The target is a DUF1858 domain-containing protein from Thermoflexus.

Target sequence: MIDPEWSIEELMERYPASREILVRYGMWCPVCTLSGLETLADAARVYGVEIERLIREIESKARASS

Starting minibinder sequence: SKRRERLRKVVIKVRSIQKKYFKEILSKAKKSKGGSEEVLEELVDKLEDEILPRFSDEEERDAVRIMMGDFFLYLLSQLQ

A model of the two together, with the target as the first chain:
Amino acid sequence: MIDPEWSIEELMERYPASREILVRYGMWCPVCTLSGLETLADAARVYGVEIERLIREIESKARASS
Amino acid sequence: SKRRERLRKVVIKVRSIQKKYFKEILSKAKKSKGGSEEVLEELVDKLEDEILPRFSDEEERDAVRIMMGDFFLYLLSQLQ
């Protein structure tokens, strides 16, 4: 369900739990003014994170929270 | 759009540079005697001065300035 081409801003709007997960990975893009320009795929590449694992964590956390 | 894609590339480039220097900058600021915020600001400003010349377009340079401001605030939060 999560699209790697969503911006970080759009990801956080649709999956609020993603913010804490991104921060836990040391990614500060969630607190950035320009988070609407950076995609999840971009962030994963820059931070060297396996995007599929990151997506699974966000989806799992969202399920537990809803 | 072509403008959004151009700015996205700037964001990615600047983020990559910030990630590269994050630990070094934070470590130097934490080791300072009595002036860690001032040291942090100085190091972030120096990094910004190294990044800005890579971009000639004013909108791109504005994006860099915005990102460096956010970076400073994040680093400040990590000094605790």
């Amino acid at each position: 369900m999560i699209d790697p081409e969503w911006s970080i801003e759009e990801l956080m709007e649709r999956y609020p739990a993603s913010r804490e997960i991104l921060v836990r990975y040391g990614m500060w893009c969630p607190v950035c003014t320009l988070s609407g320009l950076e995609t999840l795929a971009d962030a994963a590449r820059v931070y060297g994170v396996e995007i599929e694992r990151l997506i699974r964590e966000i989806e799992s956390k969202a399920r537990a929270s809803s | 759009s072509k403008r959004r894609e151009r700015l996205r590339k700037v964001v990615i480039k600047v983020r990559s540079i910030q990630k590269k220097y994050f630990k070094e900058i934070l470590s130097k600021a934490k080791k300072s005697k009595g002036g860690s915020e001032e040291v942090l600001e100085e190091l972030v400003d120096k990094l910004e001065d190294e990044i800005l010349p890579r971009f000639s377009d004013e909108e791109e340079r504005d994006a860099v300035r915005i990102m460096m401001g956010d970076f400073f605030l994040y680093l400040l939060s990590q000094l605790q």

All structures and changes in binding described here are computed predictions, and none has been checked by experiment.

## Round 1: positions 12, 19, 22 and 67

In the binder, Ile12Met/Lys19Glu/Phe22Tyr/Met67Asp ranks lower than the starting design, which remains the running best. Originally, Ile12, Lys19 and Phe22 on helix 1 lie against target Asp42, Tyr47 and Trp28, respectively, while Met67 on helix 3 grazes target Leu34. The variant cannot be placed reliably on the target, so its contacts are unknown. A charged aspartate beside that leucine could be costly, though any of the substitutions may contribute.

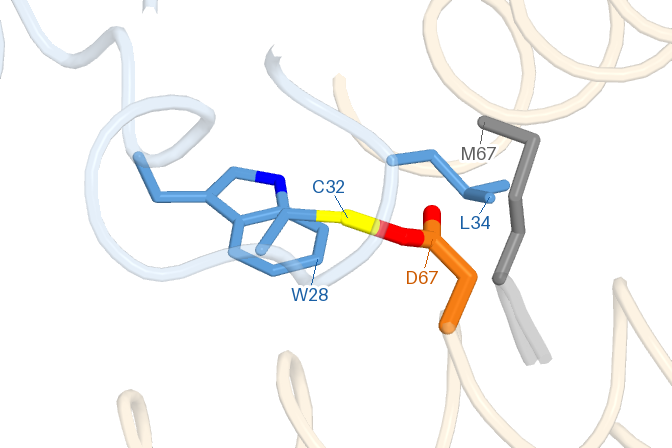
Met67Asp near target Trp28, Cys32 and Leu34, with the old side chain gray, the new one orange and target residues blue. Throughout, dashed lines are the polar contacts of just the one model drawn; the text follows the consensus of the predictions, so the two can differ.

## Round 2: positions 8, 15, 19 and 74

Arg8Phe/Arg15Val/Lys19Arg/Tyr74Glu is predicted to diminish binding sharply. In the running best, binder Arg8 forms a salt bridge with target Asp42, and Arg15 forms another with target Glu38 while resting against Trp28, Cys29, Val46 and Tyr47. Binder Tyr74 also meets Trp28. No dependable complex emerges for the variant, plausibly because phenylalanine and valine cannot pair with the target's acids.

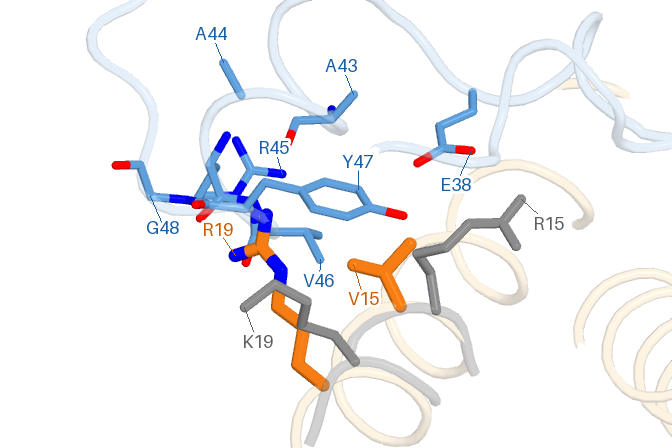
Arg15Val/Lys19Arg, overlaid on the earlier design's pose, near target Glu38, Val46 and Tyr47.

## Round 3: positions 8, 12, 15 and 71

Arg8Tyr/Ile12Val/Arg15Leu/Phe71Asn ranks far lower. The same two arginines lose their charge, and binder Phe71, which leans on target Trp28, becomes a small polar residue. The new arrangement is uncertain. Leucine can mimic arginine's hydrocarbon stem but not its charged tip, so lost salt bridges are again a reasonable suspect.

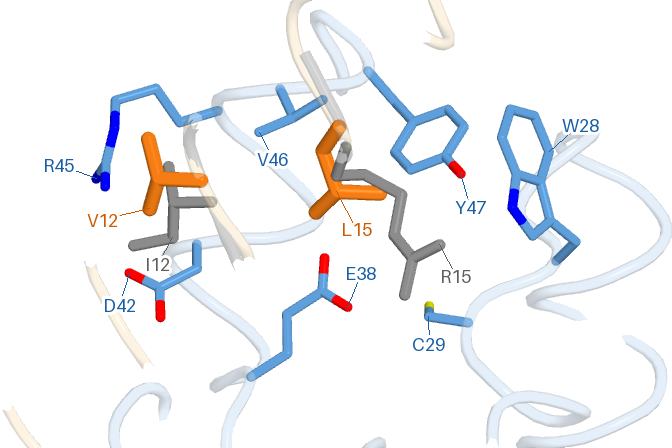
Arg15Leu/Ile12Val, overlaid on the earlier design's pose, near target Trp28, Glu38 and Asp42.

## Round 4: positions 11 and 63

The pair Val11Pro/Ala63Ser is expected to hurt badly. Binder Val11 nestles among target Leu34, Leu37 and Glu38, whereas Ala63 only brushes Leu34. Proline lacks the backbone NH that a helix uses for hydrogen bonding and may distort helix 1 here, although there is no trustworthy model of the variant complex to confirm it.

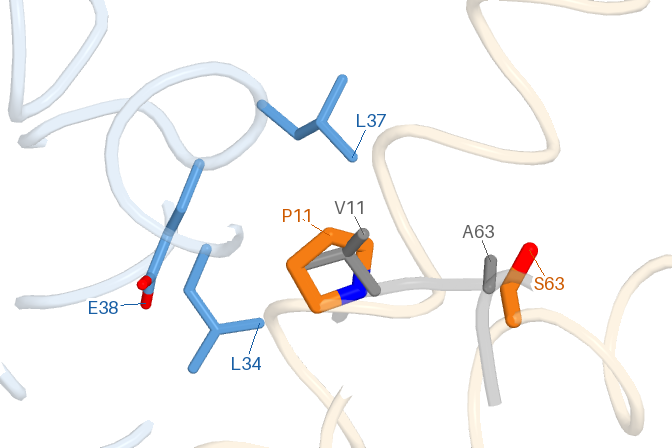
Val11Pro/Ala63Ser with target Leu34, Leu37 and Glu38.

## Round 5: positions 11 and 74

With Val11Leu/Tyr74Asp, the design ranks far lower. Leucine keeps position 11 hydrophobic but reaches farther than valine and may crowd target Leu34 and Leu37. Aspartate replaces an aromatic neighbor of target Trp28 with a negative charge. The variant's placement is unresolved, and either substitution could be responsible.

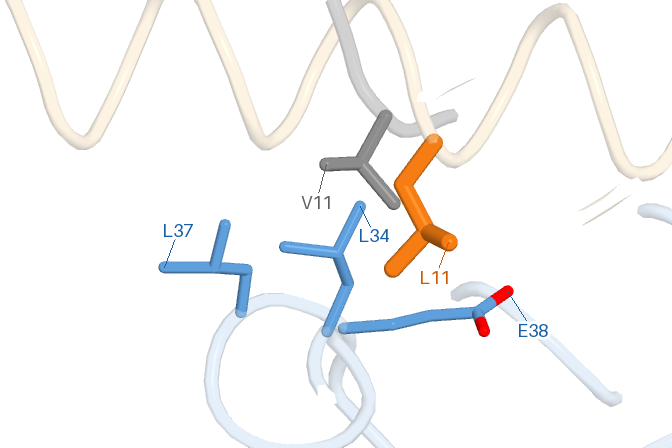
Val11Leu beside target Leu34, Leu37 and Glu38.

## Round 6: positions 70 and 74

Asp70Leu/Tyr74Val leaves predicted binding about the same and is not kept. Leucine preserves binder Asp70's contact with target Cys32 but gives up its hydrogen bonds to Thr33. Val74 still meets target Trp28 and adds Cys29.

Elsewhere, binder Arg15 gains contact with target Met27 and hydrogen bonds to the backbone of Cys29 and Pro30. Binder Arg15 and Gln18 lose touch with target Trp28, as does Ile66 with target Thr33. The gains and losses may roughly cancel.

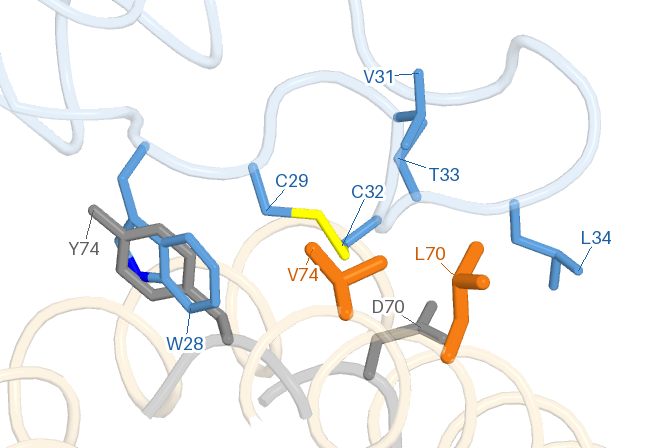
Asp70Leu/Tyr74Val with target Trp28, Cys29, Cys32 and Thr33.

## Round 7: positions 4, 15, 70 and 74

Arg4His/Arg15Tyr/Asp70Glu/Tyr74Trp is expected to hurt. Binder Arg4 normally lies along target Leu37 and hydrogen-bonds to the backbone of Gly36. Histidine may be too short to do the same, and tyrosine at 15 cannot make the salt bridge to target Glu38. Both are inferences, since the new contacts cannot be assigned.

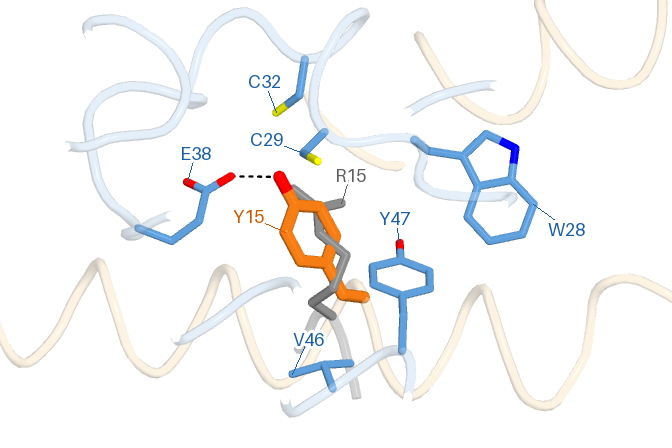
Arg15Tyr among target Trp28, Glu38, Val46 and Tyr47.

## Round 8: positions 7 and 8

Leu7Ala/Arg8Lys is predicted to diminish binding greatly. Binder Leu7 makes only glancing contact with target Leu37, and lysine retains the charge that pairs Arg8 with target Asp42, yet the variant finds no well-defined position. Arginine's reach and broad guanidinium group may matter, or Leu7 may support the site more than its contact suggests.

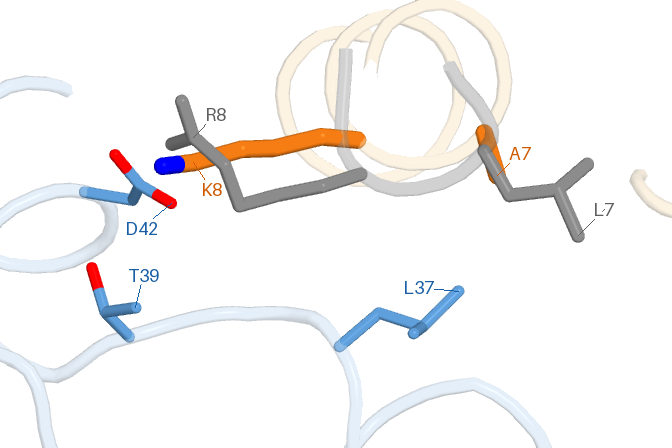
Leu7Ala/Arg8Lys near target Leu37, Thr39 and Asp42.

## Round 9: positions 17, 19, 41 and 54

Ile17Glu/Lys19His/Glu41Lys/Arg54Lys ranks about level with the running best and is set aside. His19 keeps the lysine's contact with target Tyr47 and adds Val46, without evident benefit. Binder position 17 on helix 1 and positions 41 and 54 on helix 2 have no persistent contact with the target before or after.

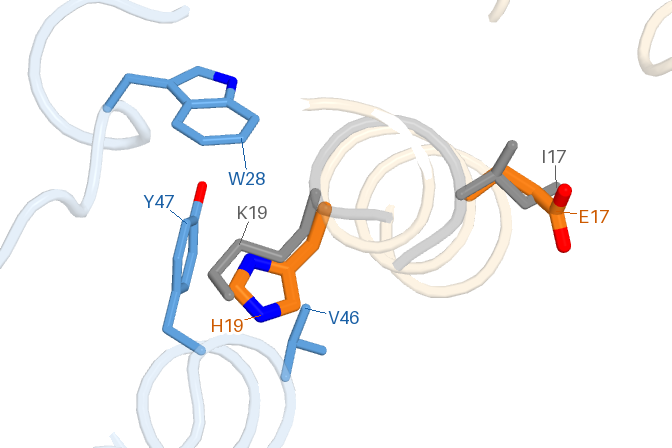
Lys19His/Ile17Glu with target Trp28, Val46 and Tyr47.

## Round 10: positions 19, 38, 40 and 53

The binder substitutions Lys19His/Glu38Lys/Leu40Ala/Pro53Lys are expected neither to help nor to hurt. His19 again spans target Val46 and Tyr47, and the three helix 2 positions form no lasting target contacts. Binder Phe22 slips off target Trp28, suggesting that this particular contact is dispensable. The starting design is still the running best.

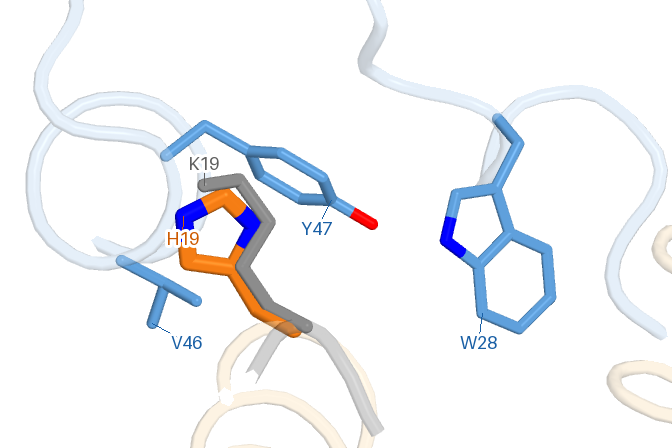
Lys19His near target Trp28, Val46 and Tyr47.

## Round 11: positions 12, 21, 22 and 71

Ile12Val/Tyr21His/Phe22Arg/Phe71Ile is predicted to boost binding, and all four substitutions pass into the new running best. Val12 still sits against target Asp42, Arg22 and Ile71 take over the phenylalanines' contacts with target Trp28, and position 21 remains without a stable target partner.

Because the partners are unchanged, the contacts do not explain the gain. They do show that an aliphatic side chain or an arginine can stand in for an aromatic ring beside this tryptophan. Ile12Val also appears in the much lower-ranked round 3 variant, a reminder that a group's outcome does not apply to each member.

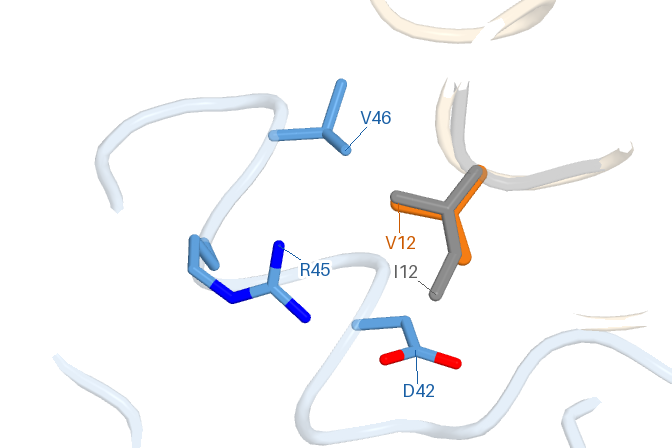
Ile12Val beside target Asp42, Arg45 and Val46.

## Round 12: positions 16 and 74

Adding Ser16Val/Tyr74His makes little difference to the ranking, so neither is retained. Valine turns the serine's light touch on target Val46 into fuller packing, and histidine keeps a ring against target Trp28. Binder Arg15 meanwhile loses its contact with target Tyr47, which may offset any gain.

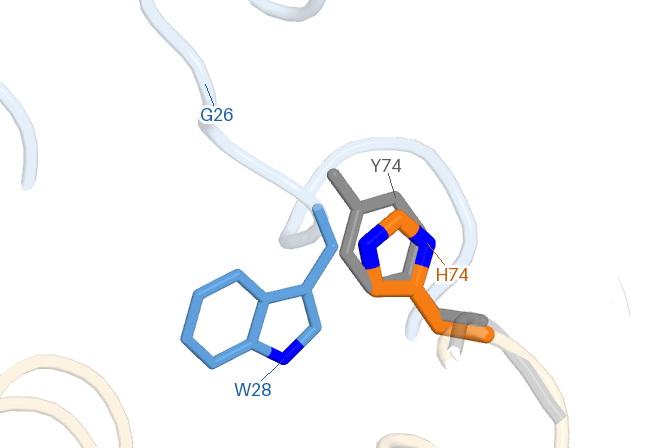
Tyr74His with target Gly26 and Trp28.

## Round 13: positions 4 and 11

Arg4Asn/Val11Trp ranks far lower than the running best. Asparagine probably cannot match Arg4's reach to target Gly36 and Leu37, and tryptophan is much bulkier than the valine seated against target Leu34 and Leu37. No reliable bound structure results, but crowding at position 11 would also fit round 5.

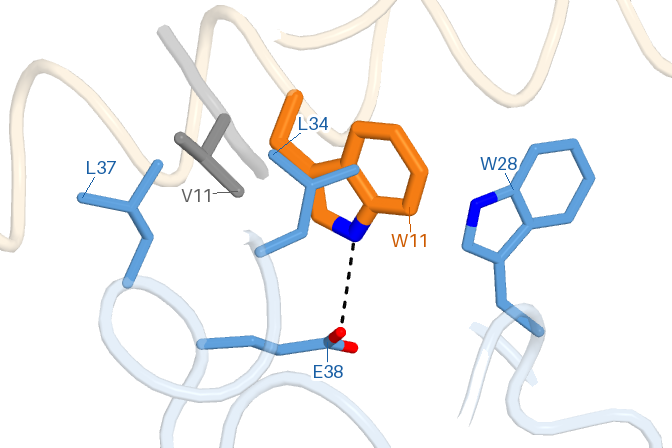
Val11Trp among target Trp28, Leu34, Leu37 and Glu38.

## Round 14: positions 4, 8, 11 and 74

Together, Arg4Gln/Arg8Tyr/Val11Leu/Tyr74Thr are expected to hurt severely. Binder Arg8 sits close to the like-charged target Arg45, so a neutral residue might relieve some repulsion, but it also forfeits the salt bridge to Asp42. The other substitutions alter side chains that meet target Gly36, Leu37, Leu34 and Trp28. With the variant's geometry in doubt, these effects cannot be separated.

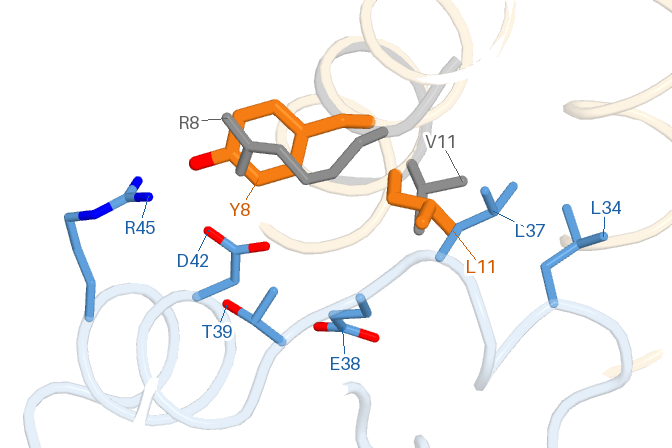
Arg8Tyr/Val11Leu, overlaid on the earlier design's pose, near target Leu34, Leu37, Asp42 and Arg45.

## Round 15: positions 17 and 54

Ile17Glu/Arg54Leu is predicted to boost binding strongly, and both substitutions join the running best. Neither position has a sustained target contact, before or after. The change at the interface appears at binder Arg15, which gives up packing against target Trp28, Cys29 and Tyr47, settles against Met27, and hydrogen-bonds to the backbone of Trp28 and Cys29.

Backbone carbonyls in a loop are good partners for arginine, so an indirect adjustment of the binder's helices might account for the gain. Round 9 includes Ile17Glu with lysine at 54 and shows no improvement. That hints at a role for Leu54, but the other residues differ too, so neither substitution can take sole credit.

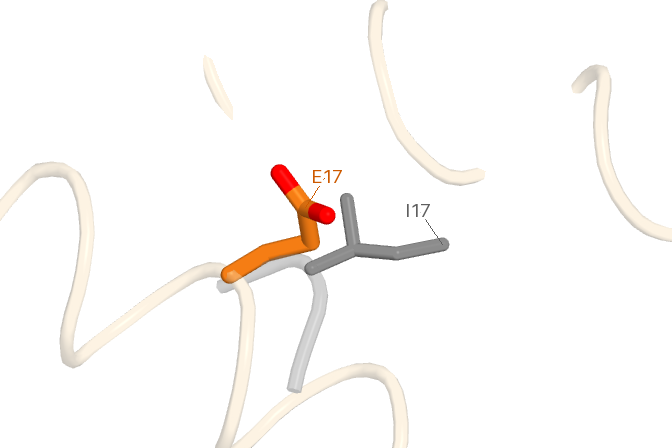
Ile17Glu on the binder, with no target residue near enough to be drawn.

## Round 16: positions 7, 15, 18 and 22

Leu7Met/Arg15Phe/Gln18Asp/Arg22Val ranks much lower. In the running best, binder Gln18 rests on target Trp28 and hydrogen-bonds to Tyr47 and the Gly26 backbone, while binder Arg22 covers Gly26 and Trp28. The variant yields no credible placement. An aspartate side chain cannot donate hydrogen bonds as glutamine does, and phenylalanine offers neither Arg15's bonds to the loop nor its salt bridge, so this polar network probably unravels.

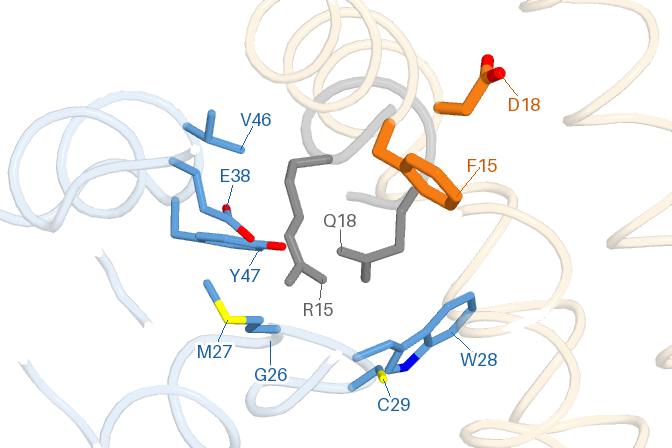
Arg15Phe/Gln18Asp, overlaid on the earlier design's pose, near target Gly26, Trp28, Glu38 and Tyr47.

## Round 17: positions 4 and 22

Arg4Val/Arg22Glu is predicted to diminish binding steeply. Val4 lacks the arginine's hydrogen bond to target Gly36 and only skims Leu37, while Glu22 no longer holds against target Gly26 and Trp28.

The effects spread. Binder Arg8 moves away from target Arg45 and trades its Asp42 salt bridge for a hydrogen bond to the Leu37 backbone and contact with Thr39. Binder Arg15 leaves target Met27 for Tyr47. The two replaced arginines may therefore help to align helix 1 from opposite ends of its contact surface.

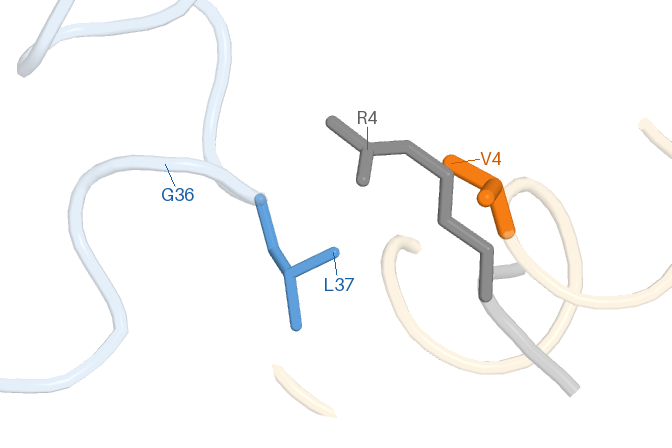
Arg4Val beside target Gly36 and Leu37.

## The resulting design

The best design overall comes from round 15. It carries Ile12Val/Ile17Glu/Tyr21His/Phe22Arg/Arg54Leu/Phe71Ile, ranks far higher than the start, and has a confidently predicted interface.

Final sequence: SKRRERLRKVVVKVRSEQKKHRKEILSKAKKSKGGSEEVLEELVDKLEDEILPLFSDEEERDAVRIMMGDIFLYLLSQLQ

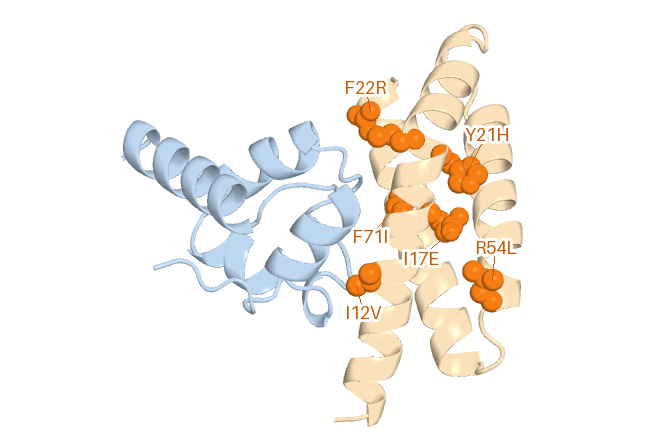
The whole final complex, with the target pale blue, the binder pale orange and side chains that differ from the start as orange spheres.

## What this target wants from a binder

The predictions favor a row of arginines along binder helix 1: Arg4 for the backbone of target Gly36, Arg8 for target Asp42, and Arg15 for target Glu38 and the backbone of Trp28 and Cys29. Among them, a compact Val11 suits target Leu34 and Leu37. Every variant that alters one of these four positions ranks lower, although none is changed alone.

Around target Trp28, the favored design places binder Gln18, Arg22, Ile25, Leu26, Ile71, Tyr74 and Leu75, combining hydrophobic packing with the glutamine's hydrogen bonds. Aromatic rings appear optional here, and position 74 tolerates valine or histidine in the combinations tried. Binder Lys19 meets target Val46 and Tyr47, where histidine also serves. Binder Ile66 and Asp70 cover the target loop from Cys32 to Leu34, though the aspartate's hydrogen bonds seem replaceable.

The predictions argue against removing the interface arginines, putting proline or larger side chains at 11, and introducing acids at binder positions 18, 19, 22, 67 or 74, all judged from combined substitutions. They also favor exploring beyond the contact surface, since the largest predicted gain comes from two positions with no steady hold on the target.